Target, a carboxypeptidase regulatory-like domain-containing protein from Chitinophaga: MVIIQYPHKLMANIVTGSIQDTNGNPVPGATETIELTCRAEPNGSGRMIQLANGQNIVYNWIVYMPKGAAVLADGAKVSITQDGRQIAKGQVLRFSKGQLDARLWL

Starting design, an 82-residue helical minibinder: NNPDDAGSPAARAANRREIERLIREMRRLVVEFRRKGDLEETEFVLDDTEYILRAARRLDGFSSAVRHLSRIKSDLEEILAQ

Predicted starting complex, target first:
Amino acid sequence: MVIIQYPHKLMANIVTGSIQDTNGNPVPGATETIELTCRAEPNGSGRMIQLANGQNIVYNWIVYMPKGAAVLADGAKVSITQDGRQIAKGQVLRFSKGQLDARLWL
Amino acid sequence: NNPDDAGSPAARAANRREIERLIREMRRLVVEFRRKGDLEETEFVLDDTEYILRAARRLDGFSSAVRHLSRIKSDLEEILAQ
Repeated sequence: MVIIQYPHKLMANIVTGSIQDTNGNPVPGATETIELTCRAEPNGSGRMIQLANGQNIVYNWIVYMPKGAAVLADGAKVSITQDGRQIAKGQVLRFSKGQLDARLWL
Repeated sequence: NNPDDAGSPAARAANRREIERLIREMRRLVVEFRRKGDLEETEFVLDDTEYILRAARRLDGFSSAVRHLSRIKSDLEEILAQ
């Protein structure tokens, strides 16, 4: 048996750059689809996470990623698969670069 | 997944390299967390340690890694109990 620390795939769309429309209003720049290896674990114990606004909420998934993973913004839509089958999805509640790995909550 | 041959010599070598790397990093983090604990980070490192420990216990020939990971787990639990 092989230990696979990151047995799942995470797919997300990110916006690169920022542009303005003809009225000067910001609009999103180019959208890129990124793929990361990850390990998604359900929140079996009802742990809470503190959001940027100070509210504590119960998250649905914690997702561990390799330390160099690309930063995903709060609200980014994420889909996670194992062997081509979706096992989790949601919007990023919080992203954190840790000392051993990167992680996000859905 | 997709190891073509789980349990192959290549798979075992890859597991040993990755587990040994993780043990080195986790030991360094235990020292750091004792000195100036980030309890949230300690908790998530413990979760990762437990995942790797469960996996290592299922492998033949990784008893040394299991011992090291078990000690790291205990050290992290001690930090969280302060």

The site combines the target's N-terminal segment (Met1 to Gln5), a loop carrying Gln99, Leu100 and Asp101, and strands presenting Arg39, Tyr64, Arg94, Ser96, Arg103 and Trp105. Binder helix 1 lies along the N-terminal segment and Leu100, while helix 2 also reaches the strands and their arginines. All structures and outcomes here, whether gains, losses or ties, are computational predictions, not measurements.

## Variant 1

R28L/I52R/R58Q scores far below the starting design, which is the first parent sequence, and has no reliable docked model. In the parent, binder Ile52 rests on target Gln5 and binder Arg58 on target Met1, while binder Arg28 has no lasting contact. A long, charged side chain may fit poorly at position 52, though its effect cannot be separated from the others.

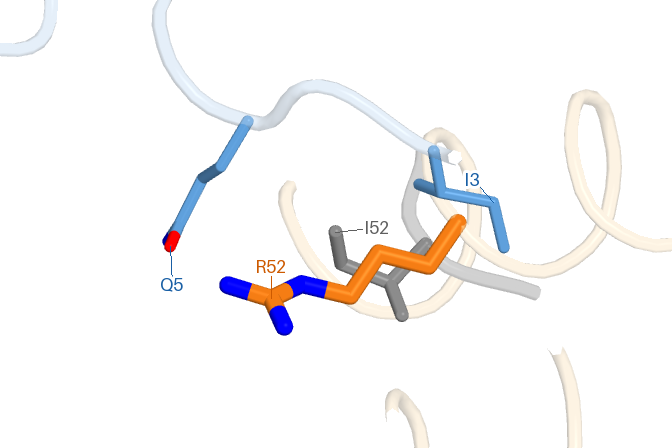
I52R beside target Ile3 and Gln5, with the old side chain gray, the new one orange and target residues blue. In every panel, a dashed line is a polar contact in that particular model; the text goes by what most predictions agree on, which may be fewer bonds.

## Variant 2

V45Y/R58M is a poorer predicted binder, and its placement is uncertain. The parent's small Val45 sits against target Leu100, where a tyrosine ring may not have room. The binder's contact from position 58 to target Met1 could also be affected.

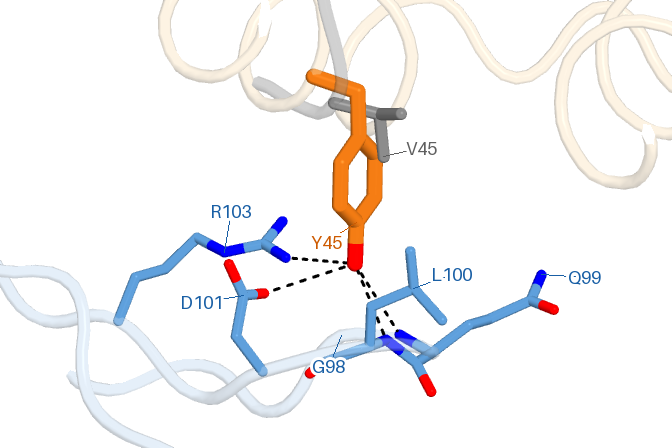
V45Y and the target stretch from Gly98 to Arg103.

## Variant 3

M26V/D48P/A56K is predicted to be very harmful, leaving no trustworthy complex. Binder Met26 and Asp48 both touch target Leu100 in the parent, and Asp48 pairs with target Arg39. Proline removes that charge and probably distorts helix 2. Binder Ala56 only grazes target Ile3, so the lysine's role is unclear.

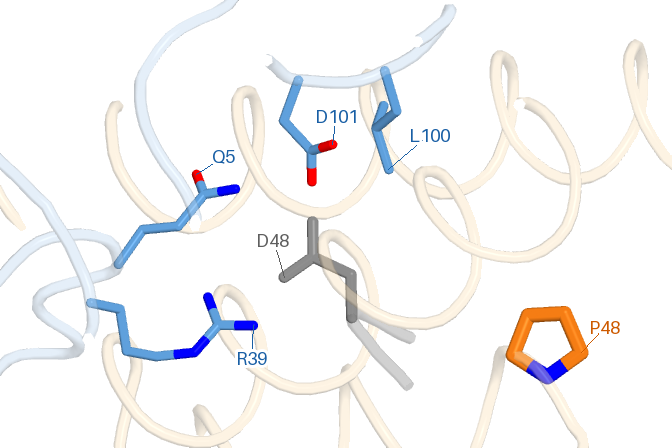
D48P laid onto the parent's pose, near target Arg39, Leu100 and Asp101.

## Variant 4

L29Q/E41S is computed to be strongly unfavorable, and the binder finds no dependable position. The parent's Leu29 covers target Gln99 and Leu100, and its Glu41 hydrogen-bonds to the Gln99 backbone and pairs with target Arg103. Losing a nonpolar side chain and an acid together may loosen the hold on this loop.

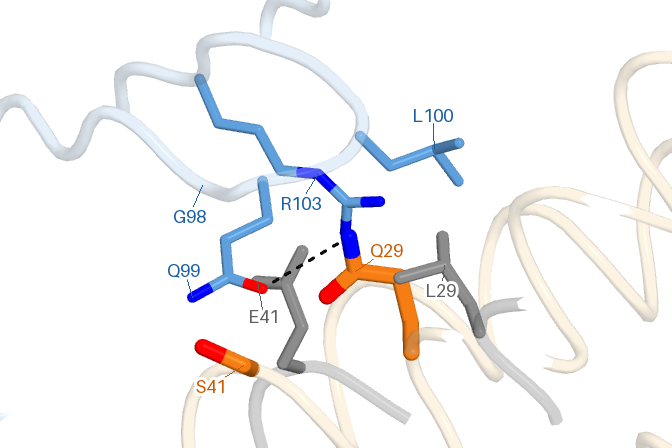
L29Q/E41S around target Gly98, Gln99, Leu100 and Arg103.

## Variant 5

E40L/E41Y/Y51R scores far below the parent sequence, with no convincing binding mode. It removes the binder acids that pair with target Arg94 and Arg103, and puts arginine where binder Tyr51 lay on target Arg39. All three mutations make helix 2 more positive, a likely mismatch for this arginine-rich surface.

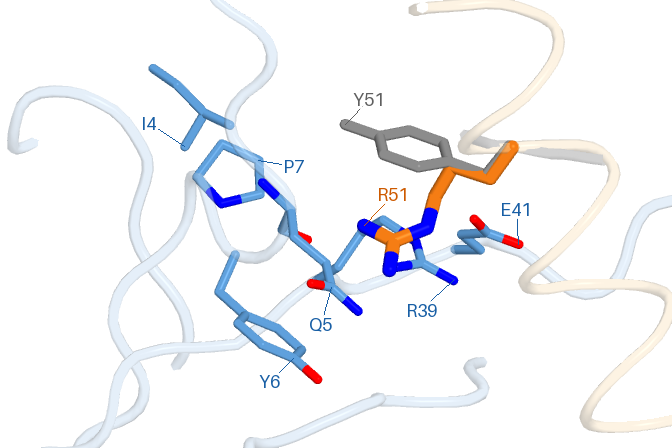
Y51R laid onto the parent's pose, near target Ile4, Gln5 and Arg39.

## Variant 6

Y51L/A56V is predicted to be harmless but no improvement, so the parent stays. Binder Leu51 packs against target Ile4, replacing the tyrosine's backbone hydrogen bond there and its contact with target Arg39. Binder Val56, like alanine, just brushes target Ile3, and binder Asp48 switches from target Arg39 to Arg103. Nonpolar packing seems an adequate substitute at position 51.

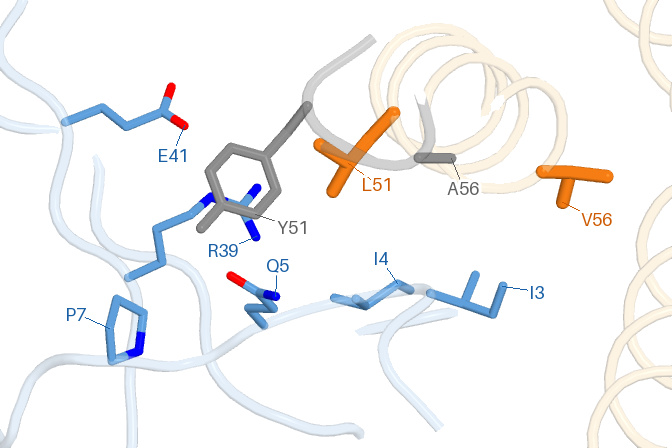
Y51L/A56V with target Ile3, Ile4, Gln5 and Arg39.

## Variant 7

R16K/E41D is a much better predicted binder and becomes the parent sequence. Binder position 16 has no persistent target contact either way. The shorter Asp41 gives up the glutamate's bonds to target Gln99 and Arg103 and only skims Gln99. Target Arg103 now forms salt bridges with binder Asp47 and Asp48 and a backbone hydrogen bond with binder Phe44.

Shortening the acid may let the middle of helix 2 engage this arginine, outweighing lost contacts such as binder Glu43 with target Arg47. Neither mutation is tested alone, however.

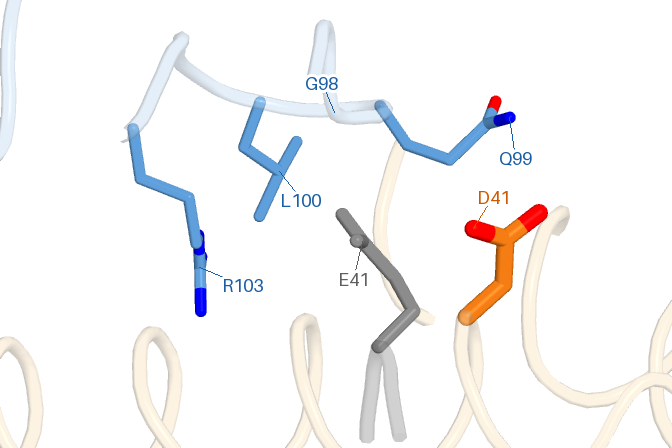
E41D beside target Gly98, Gln99, Leu100 and Arg103.

## Variant 8

D5W/L29W/L59I scores level with the parent and is not kept. Binder Trp5 adds packing on target Val2, and Trp29 covers target Gln99 and Leu100 as leucine did. Meanwhile binder Ile59 eases off target Ile3, and binder Met26 leaves target Leu100. Position 29 appears to accept a large ring, with no net benefit in this combination.

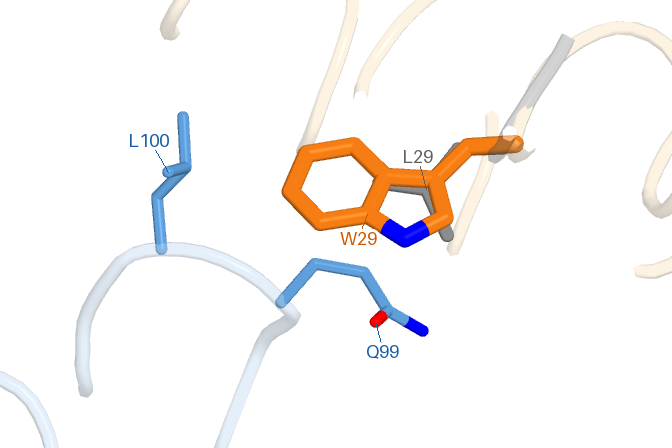
L29W against target Gln99 and Leu100.

## Variant 9

E18I/L22I/E25A is computed to be neutral, and the parent is retained. Binder Ile22 keeps leucine's contact with target Ile4. Binder Ile18 trades packing on target Met1 for a light touch on Val2 and Ile3, and binder Ala25 hardly reaches target Leu100. Neither glutamate looks essential in this parent.

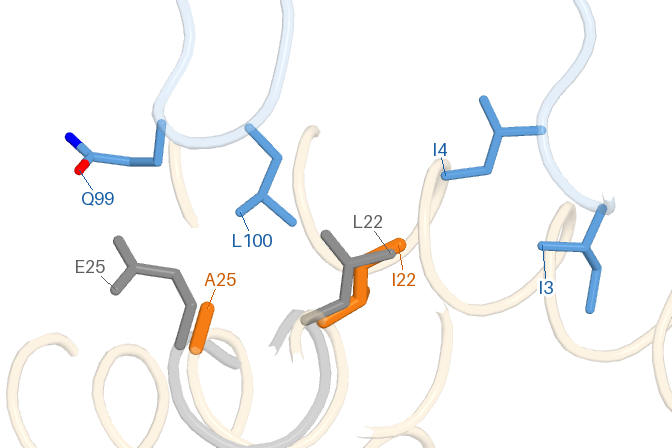
L22I/E25A near target Ile3, Ile4, Gln99 and Leu100.

## Variant 10

N15Y/M26L/L39V is predicted to be helpful, and all three mutations enter the parent sequence. Binder Asn15 hydrogen-bonded to the target Val2 backbone and touched Ile3, whereas Tyr15 lies across target Met1 and Val2. Binder Glu18 now packs against target Ile3 and bonds to its backbone. Binder Leu26 keeps methionine's contact with target Leu100, and position 39 stays off the interface.

A ring over the nonpolar N-terminus, with a backbone bond supplied by a neighbor, plausibly explains the gain, though the other mutations may contribute.

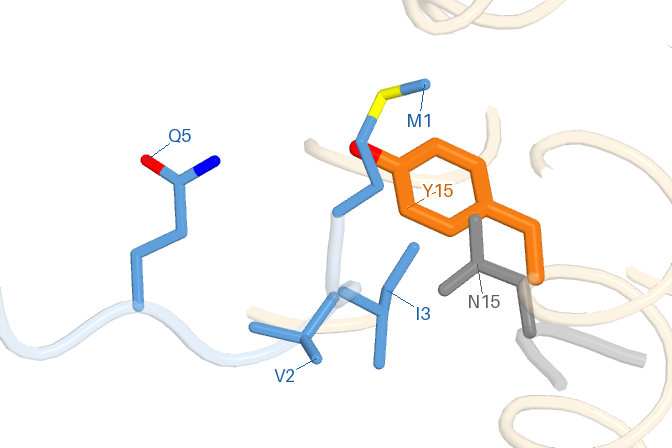
N15Y with target Met1, Val2, Ile3 and Gln5.

## Variant 11

Y15I/L29A/E40Q scores far below the new parent. Binder Ile15 touches target Met1 and Ile3 instead of Met1 and Val2, and binder Ala29 is too short to cover target Gln99. Binder Gln40 still hydrogen-bonds to target Arg94 but cannot form a salt bridge. Weakening several separate contacts at once may account for the large drop.

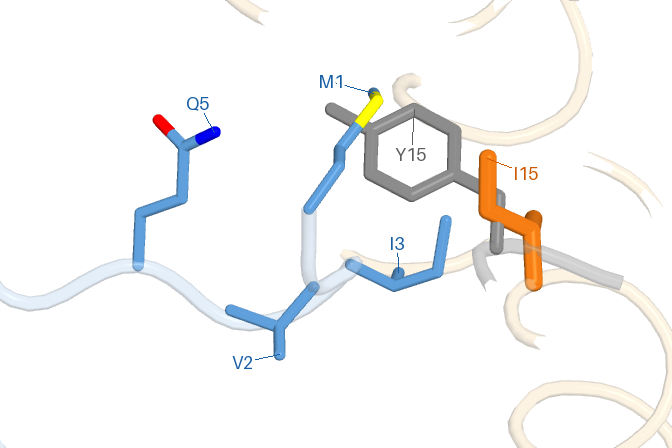
Y15I with target Met1, Val2, Ile3 and Gln5.

## Variant 12

E40H/D41E is computed to be unfavorable. Binder His40 loses the salt bridge to target Arg94, and the restored Glu41 only grazes target Gln99, without recovering its original bonds. Binder Glu25 and Leu26 also come away from target Leu100. Each variant that removes the acid at position 40 fares worse, suggesting that it matters, although it never changes alone.

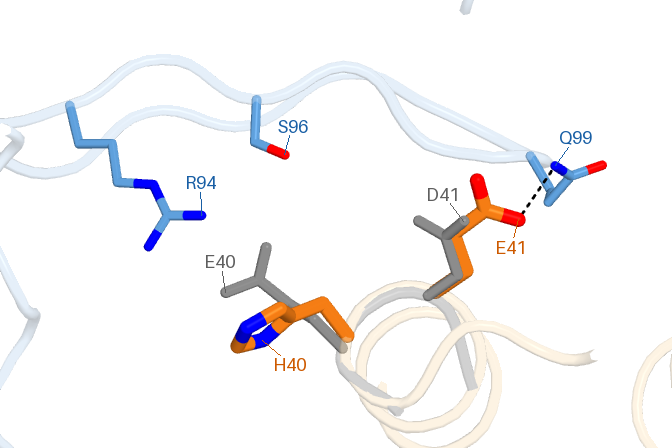
E40H/D41E near target Arg94, Ser96 and Gln99.

## Variant 13

A6L/L22Q/Y51R is a much poorer predicted binder that cannot be placed with confidence. In the parent, binder Ala6 makes no regular contact, but Leu22 and Tyr51 both press on target Ile4. Tyr51 also lies on target Arg39 and bonds to the Gln5 backbone. The replacements probably strip nonpolar cover from Ile4 and again bring a positive charge close to Arg39.

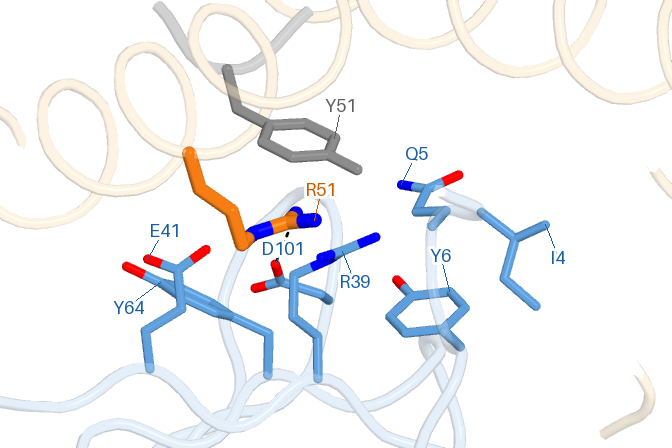
Y51R among target Ile4, Gln5, Arg39 and Tyr64.

## Variant 14

Y15N/F44E/S63A scores below the parent sequence. Binder Phe44 spans target Ser96, Arg103 and Trp105. Glu44 hydrogen-bonds to Ser96 and stays against Arg103, but loses Trp105, so an acid seems a poor exchange for the ring even beside an arginine.

The return to binder Asn15 may share the blame: it bonds to the target Met1 backbone but leaves Val2, and binder Glu18 loses its bond to target Ile3. Binder position 63 makes no stable contact.

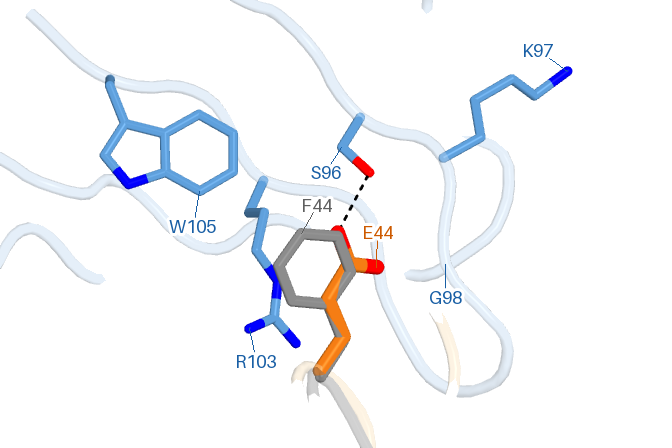
F44E beside target Ser96, Arg103 and Trp105.

## Variant 15

D4H/E18Q/L26P is predicted to be harmful, and the binder shifts on the target. Binder Gln18 preserves the glutamate's contacts with target Val2 and Ile3, and binder His4 remains marginal near target Met1. Proline is the likelier cause, since position 26 loses target Leu100 and helix 1 may bend. Binder Leu22, Glu25 and Leu29 also lose their packing, and new polar contacts from binder Glu32 and Glu40 do not compensate.

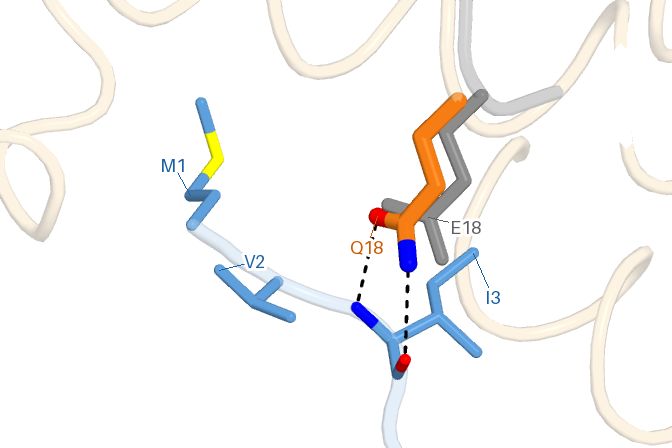
E18Q with target Met1, Val2 and Ile3, with the old binder laid onto the new pose.

## Variant 16

L22N/E25D/D48Y is computed to be highly unfavorable, and the binder settles in a different position. Binder Asn22 and Asp25 leave target Ile4 and Leu100 and only brush the N-terminal segment. Binder Tyr48 packs on target Val2, Ile4 and Gln5 and bonds to the Ile3 backbone, but the salt bridge to target Arg103 is gone. Binder Leu26 and Leu29 release the target loop, so the new contacts probably reflect displacement rather than a better fit.

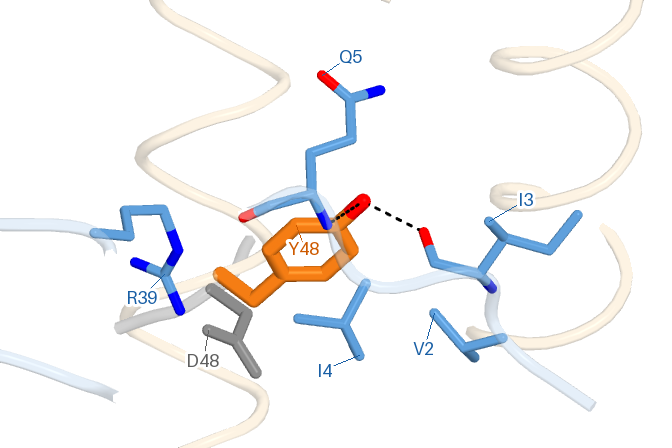
D48Y with target Val2 to Gln5 and Arg39, with the old binder laid onto the new pose.

## The final design

The best design is variant 10, which carries N15Y/R16K/M26L/L39V/E41D. It scores far above the start, and its interface is modelled with confidence.

Final sequence: NNPDDAGSPAARAAYKREIERLIRELRRLVVEFRRKGDVEDTEFVLDDTEYILRAARRLDGFSSAVRHLSRIKSDLEEILAQ

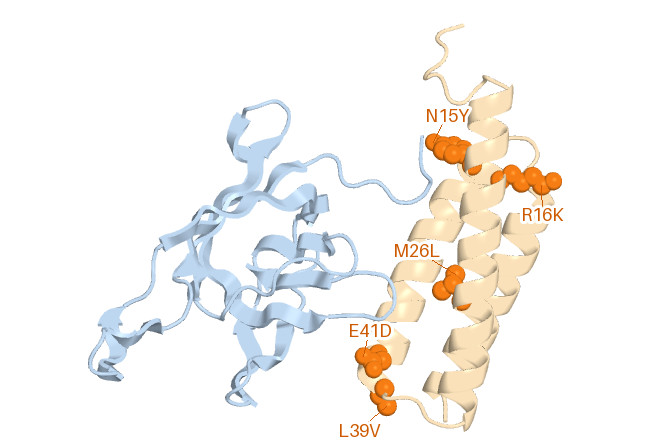
The final complex, with the target pale blue, the binder pale orange and side chains that differ from the start shown as orange spheres.

## What the target wants

Because mutations always come in groups, these preferences are inferences. The predictions favor nonpolar cover for the target's N-terminal segment: tyrosine at binder position 15, leucine or isoleucine at 22, tyrosine or leucine at 51, and the retained Ile19, Ile52 and Ala55. Binder Glu18 adds a backbone hydrogen bond that glutamine can also make. Over target Gln99 and Leu100, they favor leucine or methionine at binder position 26, a large nonpolar residue at 29 and a compact valine at 45.

On the strands, the predictions favor binder Phe44 against target Trp105, binder Glu40 paired with target Arg94, and binder Asp47 and Asp48 paired with target Arg103, alongside the short Asp41. They argue against proline in either contacting helix, arginine at binder position 51 or 52, polar residues at 22, small or polar ones at 29, and removing the acids that face the target's arginines.